The target is a putative methyltransferase. Its binding site is a largely helical surface where exposed hydrophobic side chains run from a cluster of glutamates at one end to a pair of tryptophans at the other.

Target sequence: MKLDYGSGRQPKQGFKSSDFIGTPCYDFYIKDYRVLDLADNTCDVIHCRNVIHHIPKEDLPILFGEFKRLLKPGGQLIISEPREEFHEQNLLLDLIWYRWVNYDTNIMIPYEYVDYKKYLTDFTLLNTVDEYNNEILTYVVNKPVQKITRRTGVLVWKSNRKRSLITN

The starting design, an 84-residue helical minibinder: MSALEREIEEVKREIRELKRKVRDNPELKGFVIEPLEFARRKAKSRERLLRLLRIIAEFLNFFKDRGLELGKPNVRRWRRFRRR

Structure prediction before any mutation:
């Protein structure tokens, strides 16, 4: 399964959508960002755009631990977040919006930039791309591949095997 | 004076001129003073300060000719106008 975590107004095409707003237009309701009601090893990919900067820094290890639980071995986490140099700009825009229109007072941007990358200790960075003011980072989860055992004496595969299926 | 500091002073001057055009709106007055104080305090570099000042100037310039009645519709229109 491909999960779009915190889809908002622009759900990722080809992904199952989810959000903290409990409307029926999302495939999943995120009741608590610490816990998602999905089984272990369900996801091939998790996409997370513009969500992490809303999460208290003390909760980031818990959130990323949940992403690790949900991802299959060899599964990927794709993060899209504003780069640090745009943090002040985003705060300024939020200040203007909050003071003026009280737009979504439940969406907070922390005063100090949080380097979320330091909490991704269970993930290995594969790629970084810039998109406008955002950085897009692709991680693979550090999670042991379940050993695929054939008959007697053959150790077959590691986590990096991708296309070949071993059938019984 | 460096090129960067020259640009900062130019944008500050532009903001001051734009402020005169909107000065009699109490809501806009507070809406500009707080962002300016925020920009001075929060910016971690002179380059970042310039970026914040340009946003404030863009905001004031958008409203200078539009009657300056601030509210959700007008701020929402400014956000759509602003490039991502």
């Amino acid at each position: 399964m491909k999960l779009d975590y915190g889809s908002g107004r622009q759900p990722k095409q080809g992904f199952k959508s989810s959000d903290f707003i409990g409307t029926p237009c999302y495939d999943f309701y995120i009741k608590d960002y610490r816990v998602l009601d999905l089984a272990d090893n369900t996801c091939d990919v998790i996409h997370c755009r513009n969500v992490i900067h809303h999460i208290p820094k003390e909760d980031l290890p818990i959130l990323f631990g949940e992403f690790k639980r949900l991802l299959k071995p060899g599964g990927q986490l794709i993060i899209s977040e504003p780069r640090e140099e745009f943090h002040e700009q985003n705060l300024l825009l939020d200040l203007i919006w909050y003071r003026w229109v009280n737009y979504d007072t439940n969406i907070m941007i922390p005063y100090e930039y949080v380097d979320y990358k330091k909490y991704l200790t269970d993930f290995t960075l594969l790629n970084t791309v810039d998109e406008y003011n955002n950085e897009i980072l692709t991680y693979v989860v550090n999670k042991p591949v379940q050993k695929i055992t054939r008959r007697t004496g053959v150790l077959v595969w590691k986590s990096n095997r991708k296309r070949s299926l071993i059938t019984n | 004076m460096s090129a960067l500091e020259r640009e900062i002073e130019e944008v500050k001057r532009e903001i001051r001129e734009l402020k005169r055009k909107v000065r009699d709106n109490p809501e806009l007055k507070g809406f500009v003073i707080e962002p300016l104080e925020f920009a001075r305090r929060k910016a971690k570099s002179r380059e970042r300060l310039l970026r914040l000042l340009r946003i404030i100037a863009e905001f004031l310039n958008f409203f200078k000719d539009r009657g300056l009645e601030l509210g959700k519709p007008n701020v929402r229109r400014w956000r759509r106008f602003r490039r991502r």

All structures and binding outcomes described here are computed rather than measured. In the starting model, binder helices 2 and 3 cover the target's Leu92 and Ile96, basic side chains meet its Glu88 and Glu112, and a loop and helix 4 reach its Trp100 and Val101. Each mutant is made from and compared with the current lead, initially this design.

Glu27Ile/Gly71Tyr is predicted to be deleterious. In the lead, Glu27 of helix 2 rests against target Trp100, and the loop residue Gly71 grazes target Trp100 and Val101. The mutant cannot be placed reliably on the target, so its contacts are unknown. A bulky tyrosine may crowd this edge or restrict the loop.

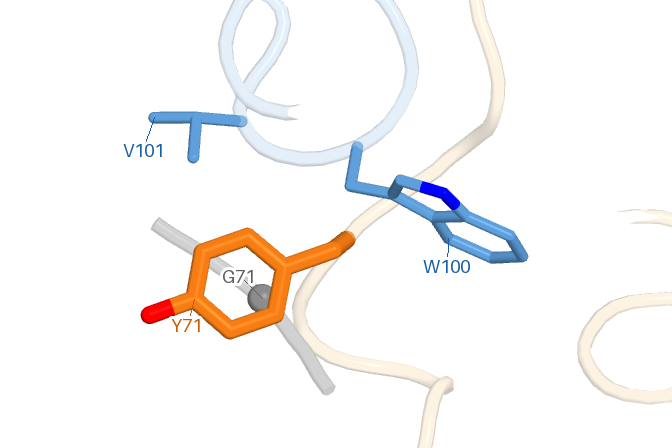
Gly71Tyr beside target Trp100 and Val101, with the old residue in gray, the new in orange and the target's residues in blue. Throughout, dashed lines are the polar contacts of just the one model drawn; the discussion ignores those that don't recur across predictions.

Leu70Phe/Trp78Phe is predicted to bind more weakly. The binder's loop residue Leu70 lies against target Trp100, while Trp78 in helix 4 has no consistent partner. No dependable complex emerges. A rigid ring may fit poorly in the leucine's place, though either replacement could be responsible.

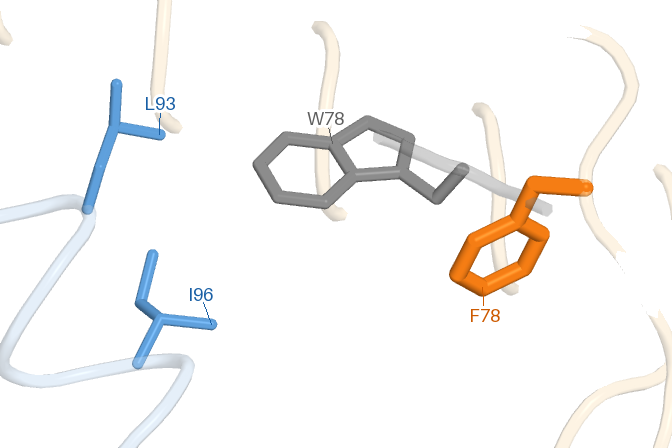
Trp78Phe, overlaid on the lead's pose, near target Leu93 and Ile96.

For Pro35Ile/Arg51Leu, the predicted effect is neutral, and neither replacement is kept. The binder shifts, with Ile35 in helix 2 touching target Leu92 as the proline did. In helix 3, Leu51 loses the arginine's contact with target Phe86 and its hydrogen bond to the target's Glu85 backbone. Those interactions may be dispensable, or removing a helical proline may offset their loss.

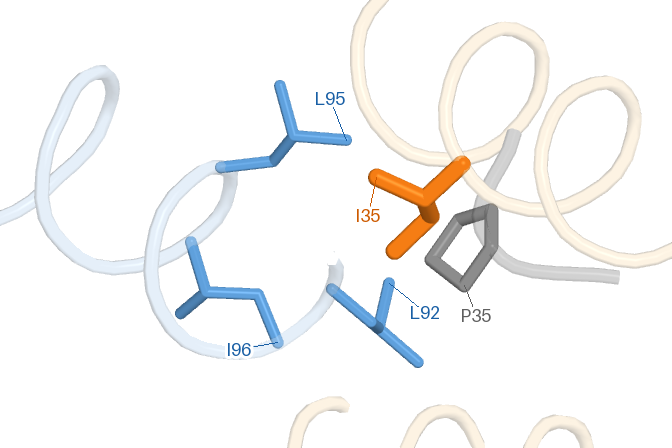
Pro35Ile with target Leu92, Leu95 and Ile96.

Weaker binding is predicted for Phe31Leu/Glu34Arg. On the lead's helix 2, Phe31 nestles among target Ile96, Arg99 and Trp100, and Glu34 forms a salt bridge with that arginine. The mutant's placement is uncertain, but leucine would offer less surface than the ring, and Arg34 would face a like charge.

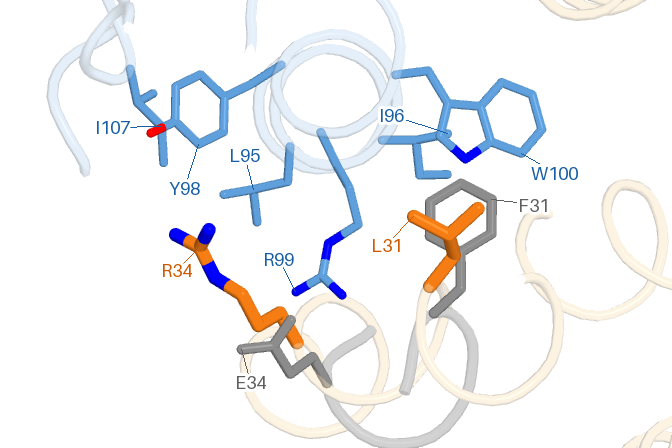
Phe31Leu/Glu34Arg near target Ile96, Arg99 and Trp100.

Arg48Gln/Leu52Gly is expected to be deleterious. In binder helix 3, Arg48 pairs with target Glu88, and Leu52 fits against target Glu88, Gln89 and Leu92. The mutant has no well-defined binding mode. Glutamine gives up the charge, while glycine probably leaves a cavity and loosens the helix.

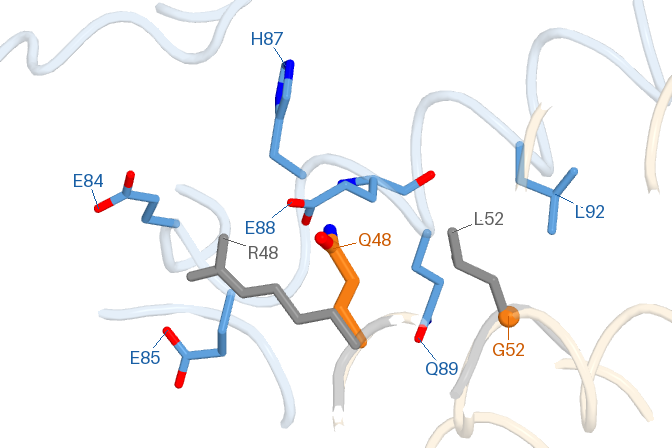
Arg48Gln/Leu52Gly, overlaid on the lead's pose, with target Glu85, Glu88, Gln89 and Leu92.

With Leu52Ala/Ile55Val, binding is predicted to weaken. The lead's Ile55 sits one turn beyond Leu52 and contacts target Gln89, Leu92 and Leu93. Both replacements stay nonpolar, yet no convincing complex results, suggesting that this face of helix 3 needs bulk as well as hydrophobicity.

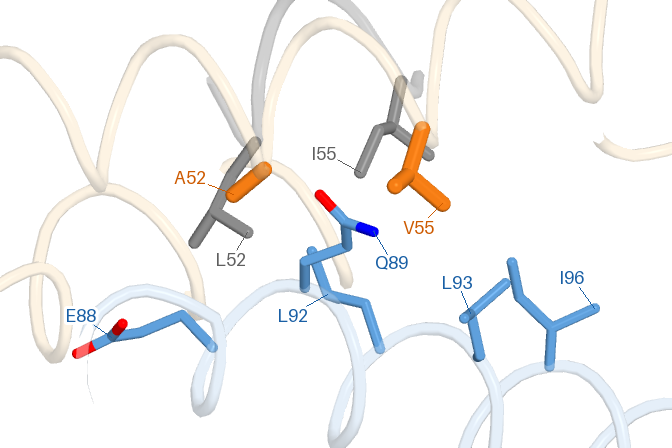
Leu52Ala/Ile55Val facing target Gln89, Leu92 and Leu93.

Lys42Leu/Ala43Leu/Arg51Glu is predicted to be deleterious. Lys42, at the end of binder helix 2, forms a salt bridge with target Glu112 and a hydrogen bond to the target's Tyr111 backbone. The adjacent Ala43 only brushes target Glu88. The new contacts are unresolved, but leucine can make neither polar interaction, and Glu51 would bring negative charge toward target Glu85.

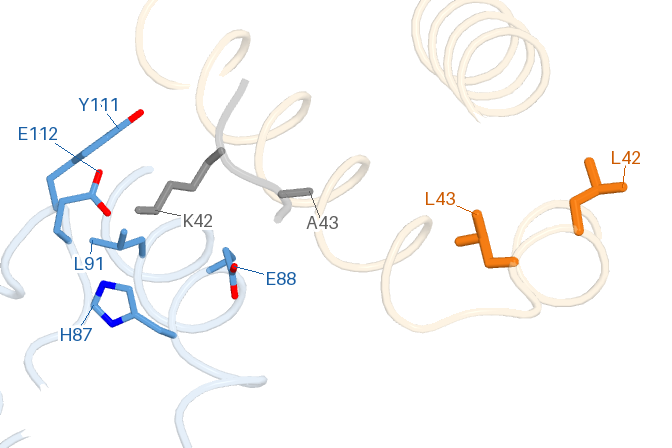
Lys42Leu/Ala43Leu, overlaid on the lead's pose, near target Glu88, Tyr111 and Glu112.

The mutant Glu34Asp/Phe38Asn/Leu70Ser is predicted to bind more weakly. Phe38 of binder helix 2 covers target Leu91 and Leu92, and binder Leu70 meets target Trp100. Small polar side chains would plausibly leave both patches exposed, while aspartate shortens the reach toward target Arg99. No reliable structure is available to confirm this.

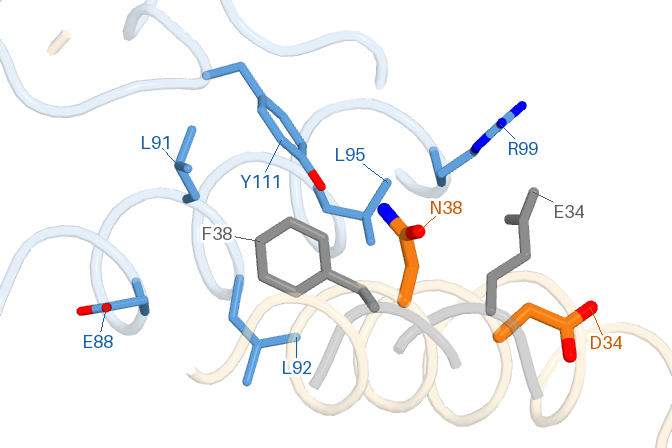
Glu34Asp/Phe38Asn, overlaid on the lead's pose, with target Leu91, Leu92 and Arg99.

Phe31Trp/Arg48Lys/Arg76Ile has a deleterious predicted effect. Arg76 in binder helix 4 has no regular target contact to lose, and the mutant's orientation is unclear. Although the other replacements are conservative, tryptophan may be too large beside target Trp100, and lysine may engage target Glu88 less well than arginine's broad guanidinium group.

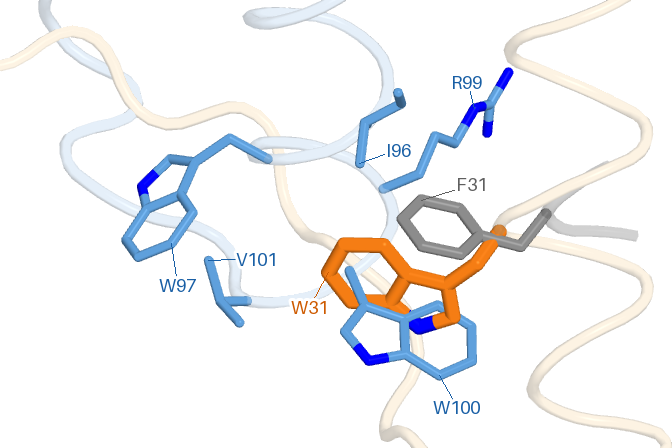
Phe31Trp, overlaid on the lead's pose, beside target Ile96, Arg99 and Trp100.

Lys42Leu/Arg48Glu/Val75Ala is expected to bind more weakly. It removes the binder's salt bridges to target Glu112 and Glu88 and trims the helix 4 valine that touches target Val101. The model finds no clear docking position, possibly because an acid now faces the target's glutamate cluster.

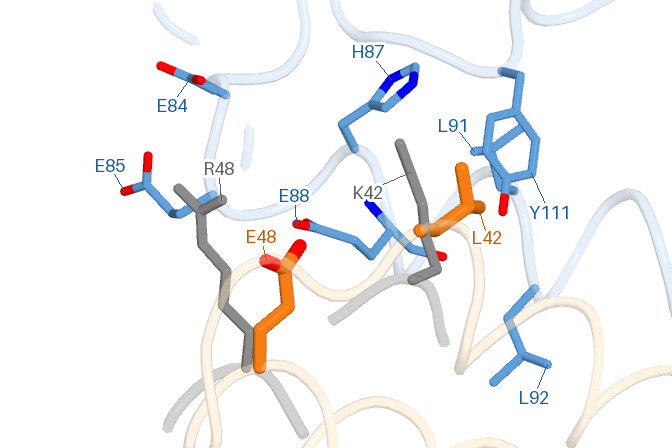
Lys42Leu/Arg48Glu, overlaid on the lead's pose, with target Glu84, Glu85, Glu88 and Tyr111.

Together, Phe31Pro/Arg41Tyr/Val75Asn are predicted to be deleterious. The lead's Arg41, in helix 2, hydrogen bonds to target Tyr111, while its Phe31 and Val75 cover nonpolar surface. The mutant's contacts cannot be assigned. Proline removes the aromatic ring and may distort the helix, and asparagine is probably a poor partner for target Val101.

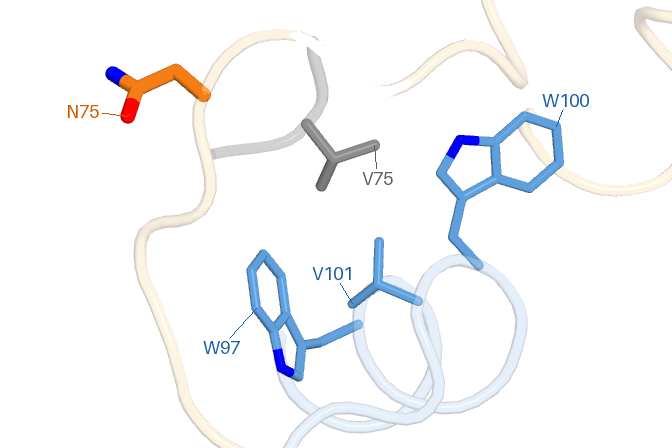
Val75Asn, overlaid on the lead's pose, near target Trp97, Trp100 and Val101.

For Leu52Lys/Leu70Tyr, the prediction is weaker binding. Both binder leucines make packing contacts, and no trustworthy arrangement emerges without them. Lysine would bring a charge against target Leu92, a cost that may outweigh any attraction to target Glu88. Tyrosine, like phenylalanine earlier, may fit awkwardly beside target Trp100.

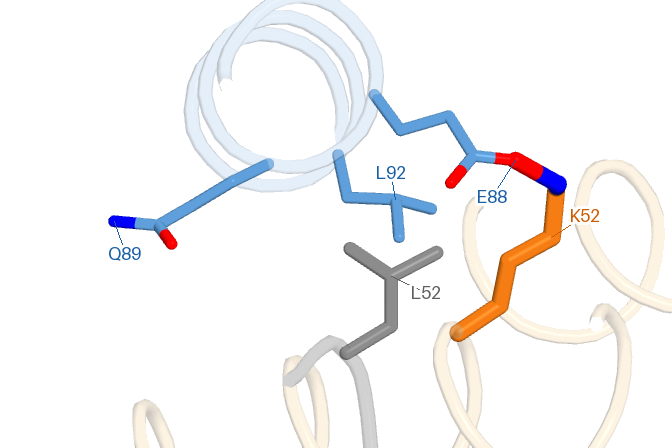
Leu52Lys with target Glu88, Gln89 and Leu92.

Glu34Trp/Leu70Val/Arg82Gly is predicted to be neutral, so the current lead stays. As the binder shifts, position 34 trades its salt bridge to target Arg99 for packing against target Leu92 and Leu95, and position 70 moves from target Trp100 to Tyr103. Binder position 82 has no stable contact in either form. The binder's Arg48 gains a salt bridge to target Glu84, while its Lys42 leaves target Glu88. Gains and losses appear to balance.

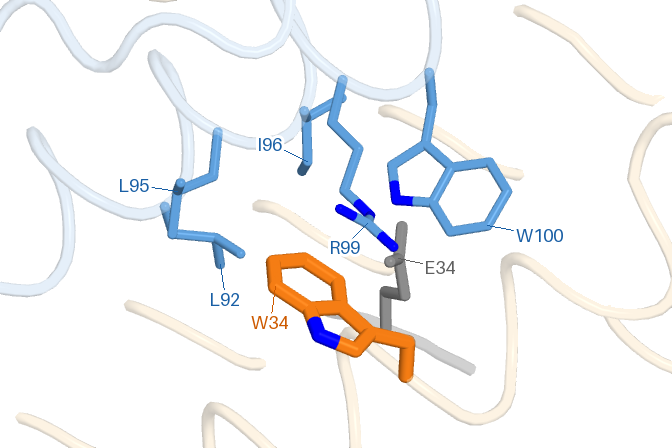
Glu34Trp beside target Leu92, Leu95 and Arg99.

Phe31His/Arg48Asp is predicted to bind more weakly. Although the bound geometry is uncertain, histidine offers a smaller, more polar ring to target Ile96 and Trp100, and aspartate would likely repel target Glu88, which the arginine attracted.

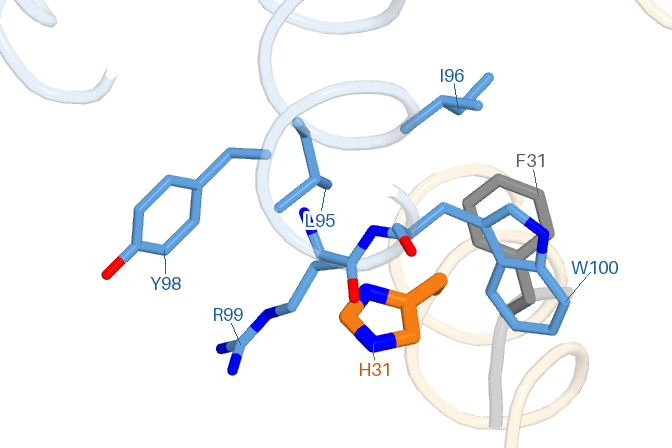
Phe31His, overlaid on the lead's pose, with target Ile96, Arg99 and Trp100.

The combination Lys42Asp/Lys44Val/Arg51Leu is predicted to be deleterious. The binder's loop residue Lys44 lies at the fringe of target Glu84 and Glu88. Three positive charges disappear from the face opposite the acidic patch, and the mutant has no settled placement. Since Arg51Leu was tolerated alongside Pro35Ile, the lysine replacements are the likelier cause, especially an aspartate near target Glu112.

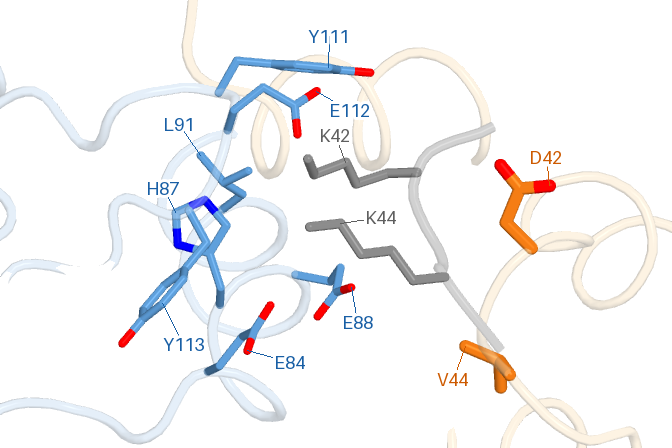
Lys42Asp/Lys44Val, overlaid on the lead's pose, near target Glu84, Glu88 and Glu112.

Gly71Asn/Arg79Phe is predicted to be beneficial and becomes the current lead. Arg79 in binder helix 4 had no consistent partner, whereas Phe79 lies against target Leu93, Ile96 and Trp97. Asn71 makes no lasting contact, so the ring's cover of this hydrophobic patch is the likelier explanation, though neither replacement is tested alone. The binder also shifts: its Arg48 gains a salt bridge to target Glu84, and its Arg76 reaches target Val101. In exchange, binder Glu34 loses its bridge to target Arg99, and binder Arg51 leaves target Phe86.

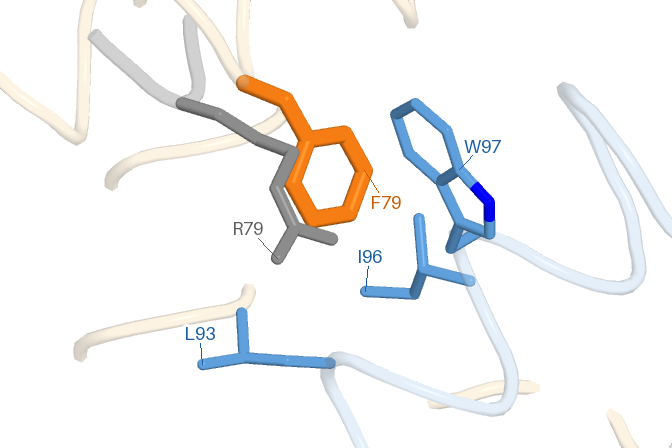
Arg79Phe with target Leu93, Ile96 and Trp97.

Val22Leu/Pro35Leu/Phe59Trp is predicted to bind far more tightly, and all three replacements join the previous two in the current lead. Binder Pro35 had only skimmed target Leu92 and Arg99 after the shift, but Leu35 engages target Leu92, Leu95 and Ile96, and may also steady helix 2. In helix 3, Trp59 keeps the phenylalanine's contact with target Ile96 and extends to target Trp100. Binder Phe31 settles against target Ile96 too, while Leu22 in helix 1 stays out of the interface. Fuller hydrophobic packing probably explains the gain, but the credit cannot be divided among the replacements.

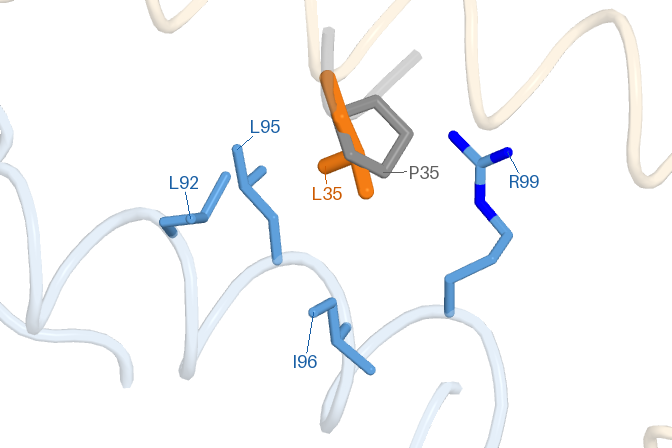
Pro35Leu with target Leu92, Leu95, Ile96 and Arg99.

Leu52Glu/Trp78Phe is predicted to be strongly deleterious and is not kept. Binder Glu52 loses the leucine's contacts with target Gln89 and Leu92, touching only the like-charged Glu88. Binder Trp78 by now rests on target Leu93 and Ile96, whereas the smaller Phe78 scarcely reaches Leu93. Binder Ile55 gains contact with that leucine, but binder Lys42 loses its packing on target Glu88 and its hydrogen bond to target Tyr111, and binder Lys44 loses a salt bridge to target Glu84. Lost packing and charge repulsion probably both contribute.

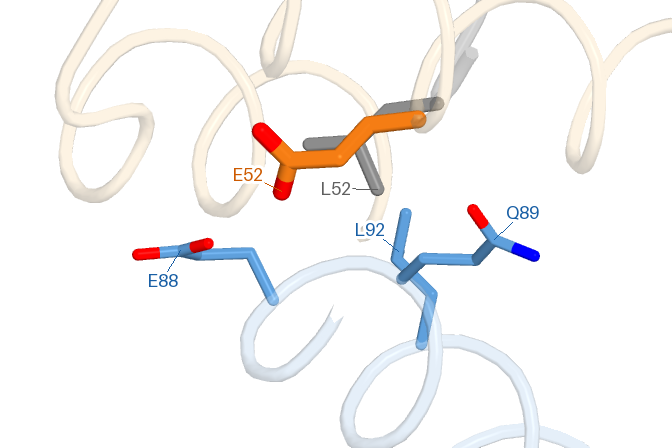
Leu52Glu facing target Glu88, Gln89 and Leu92.

The best design of the series carries Val22Leu/Pro35Leu/Phe59Trp/Gly71Asn/Arg79Phe. It is predicted to bind far more tightly than the starting design, and its interface is modelled with confidence.

Final sequence: MSALEREIEEVKREIRELKRKLRDNPELKGFVIELLEFARRKAKSRERLLRLLRIIAEWLNFFKDRGLELNKPNVRRWFRFRRR

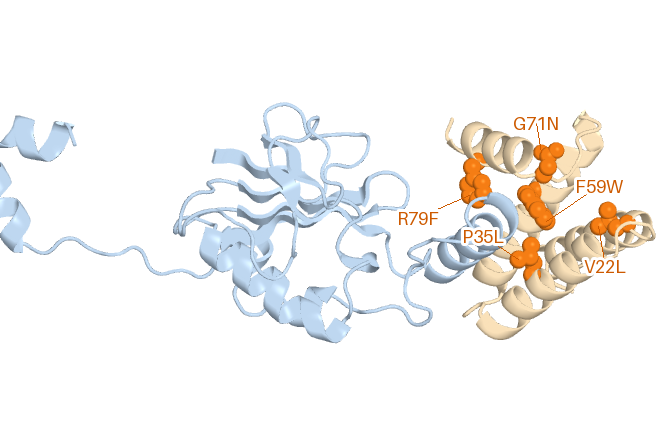
The whole final complex, with the target in pale blue, the binder in pale orange and the side chains that differ from the start as orange spheres.

Against this target, the predictions favor large nonpolar side chains surrounding the hydrophobic stretch from target Leu91 to Val101. Binder helix 2 supplies Phe31, Leu35 and Phe38, helix 3 supplies Leu52, Ile55, Ile56 and Trp59, and the loop and helix 4 add Leu70, Val75, Trp78 and Phe79. Both mutants with predicted gains extend this cover around target Ile96. At the acidic end, the predictions favor basic side chains: binder Lys42 for target Glu112, and binder Lys44 and Arg48 for target Glu84 and Glu88. The binder's Glu34 and Arg51 seem more open to change.

The predictions disfavor acids at binder positions 42, 48 and 52, and small or polar residues in place of the central hydrophobic ones. Every mutant that alters binder Phe31, Lys42, Arg48 or Leu52 is predicted to bind more weakly, even with a conservative replacement. Because those replacements always came with others, no single position is shown to be essential, but the pattern favors keeping all four and adding hydrophobic bulk where the target's nonpolar surface is still uncovered.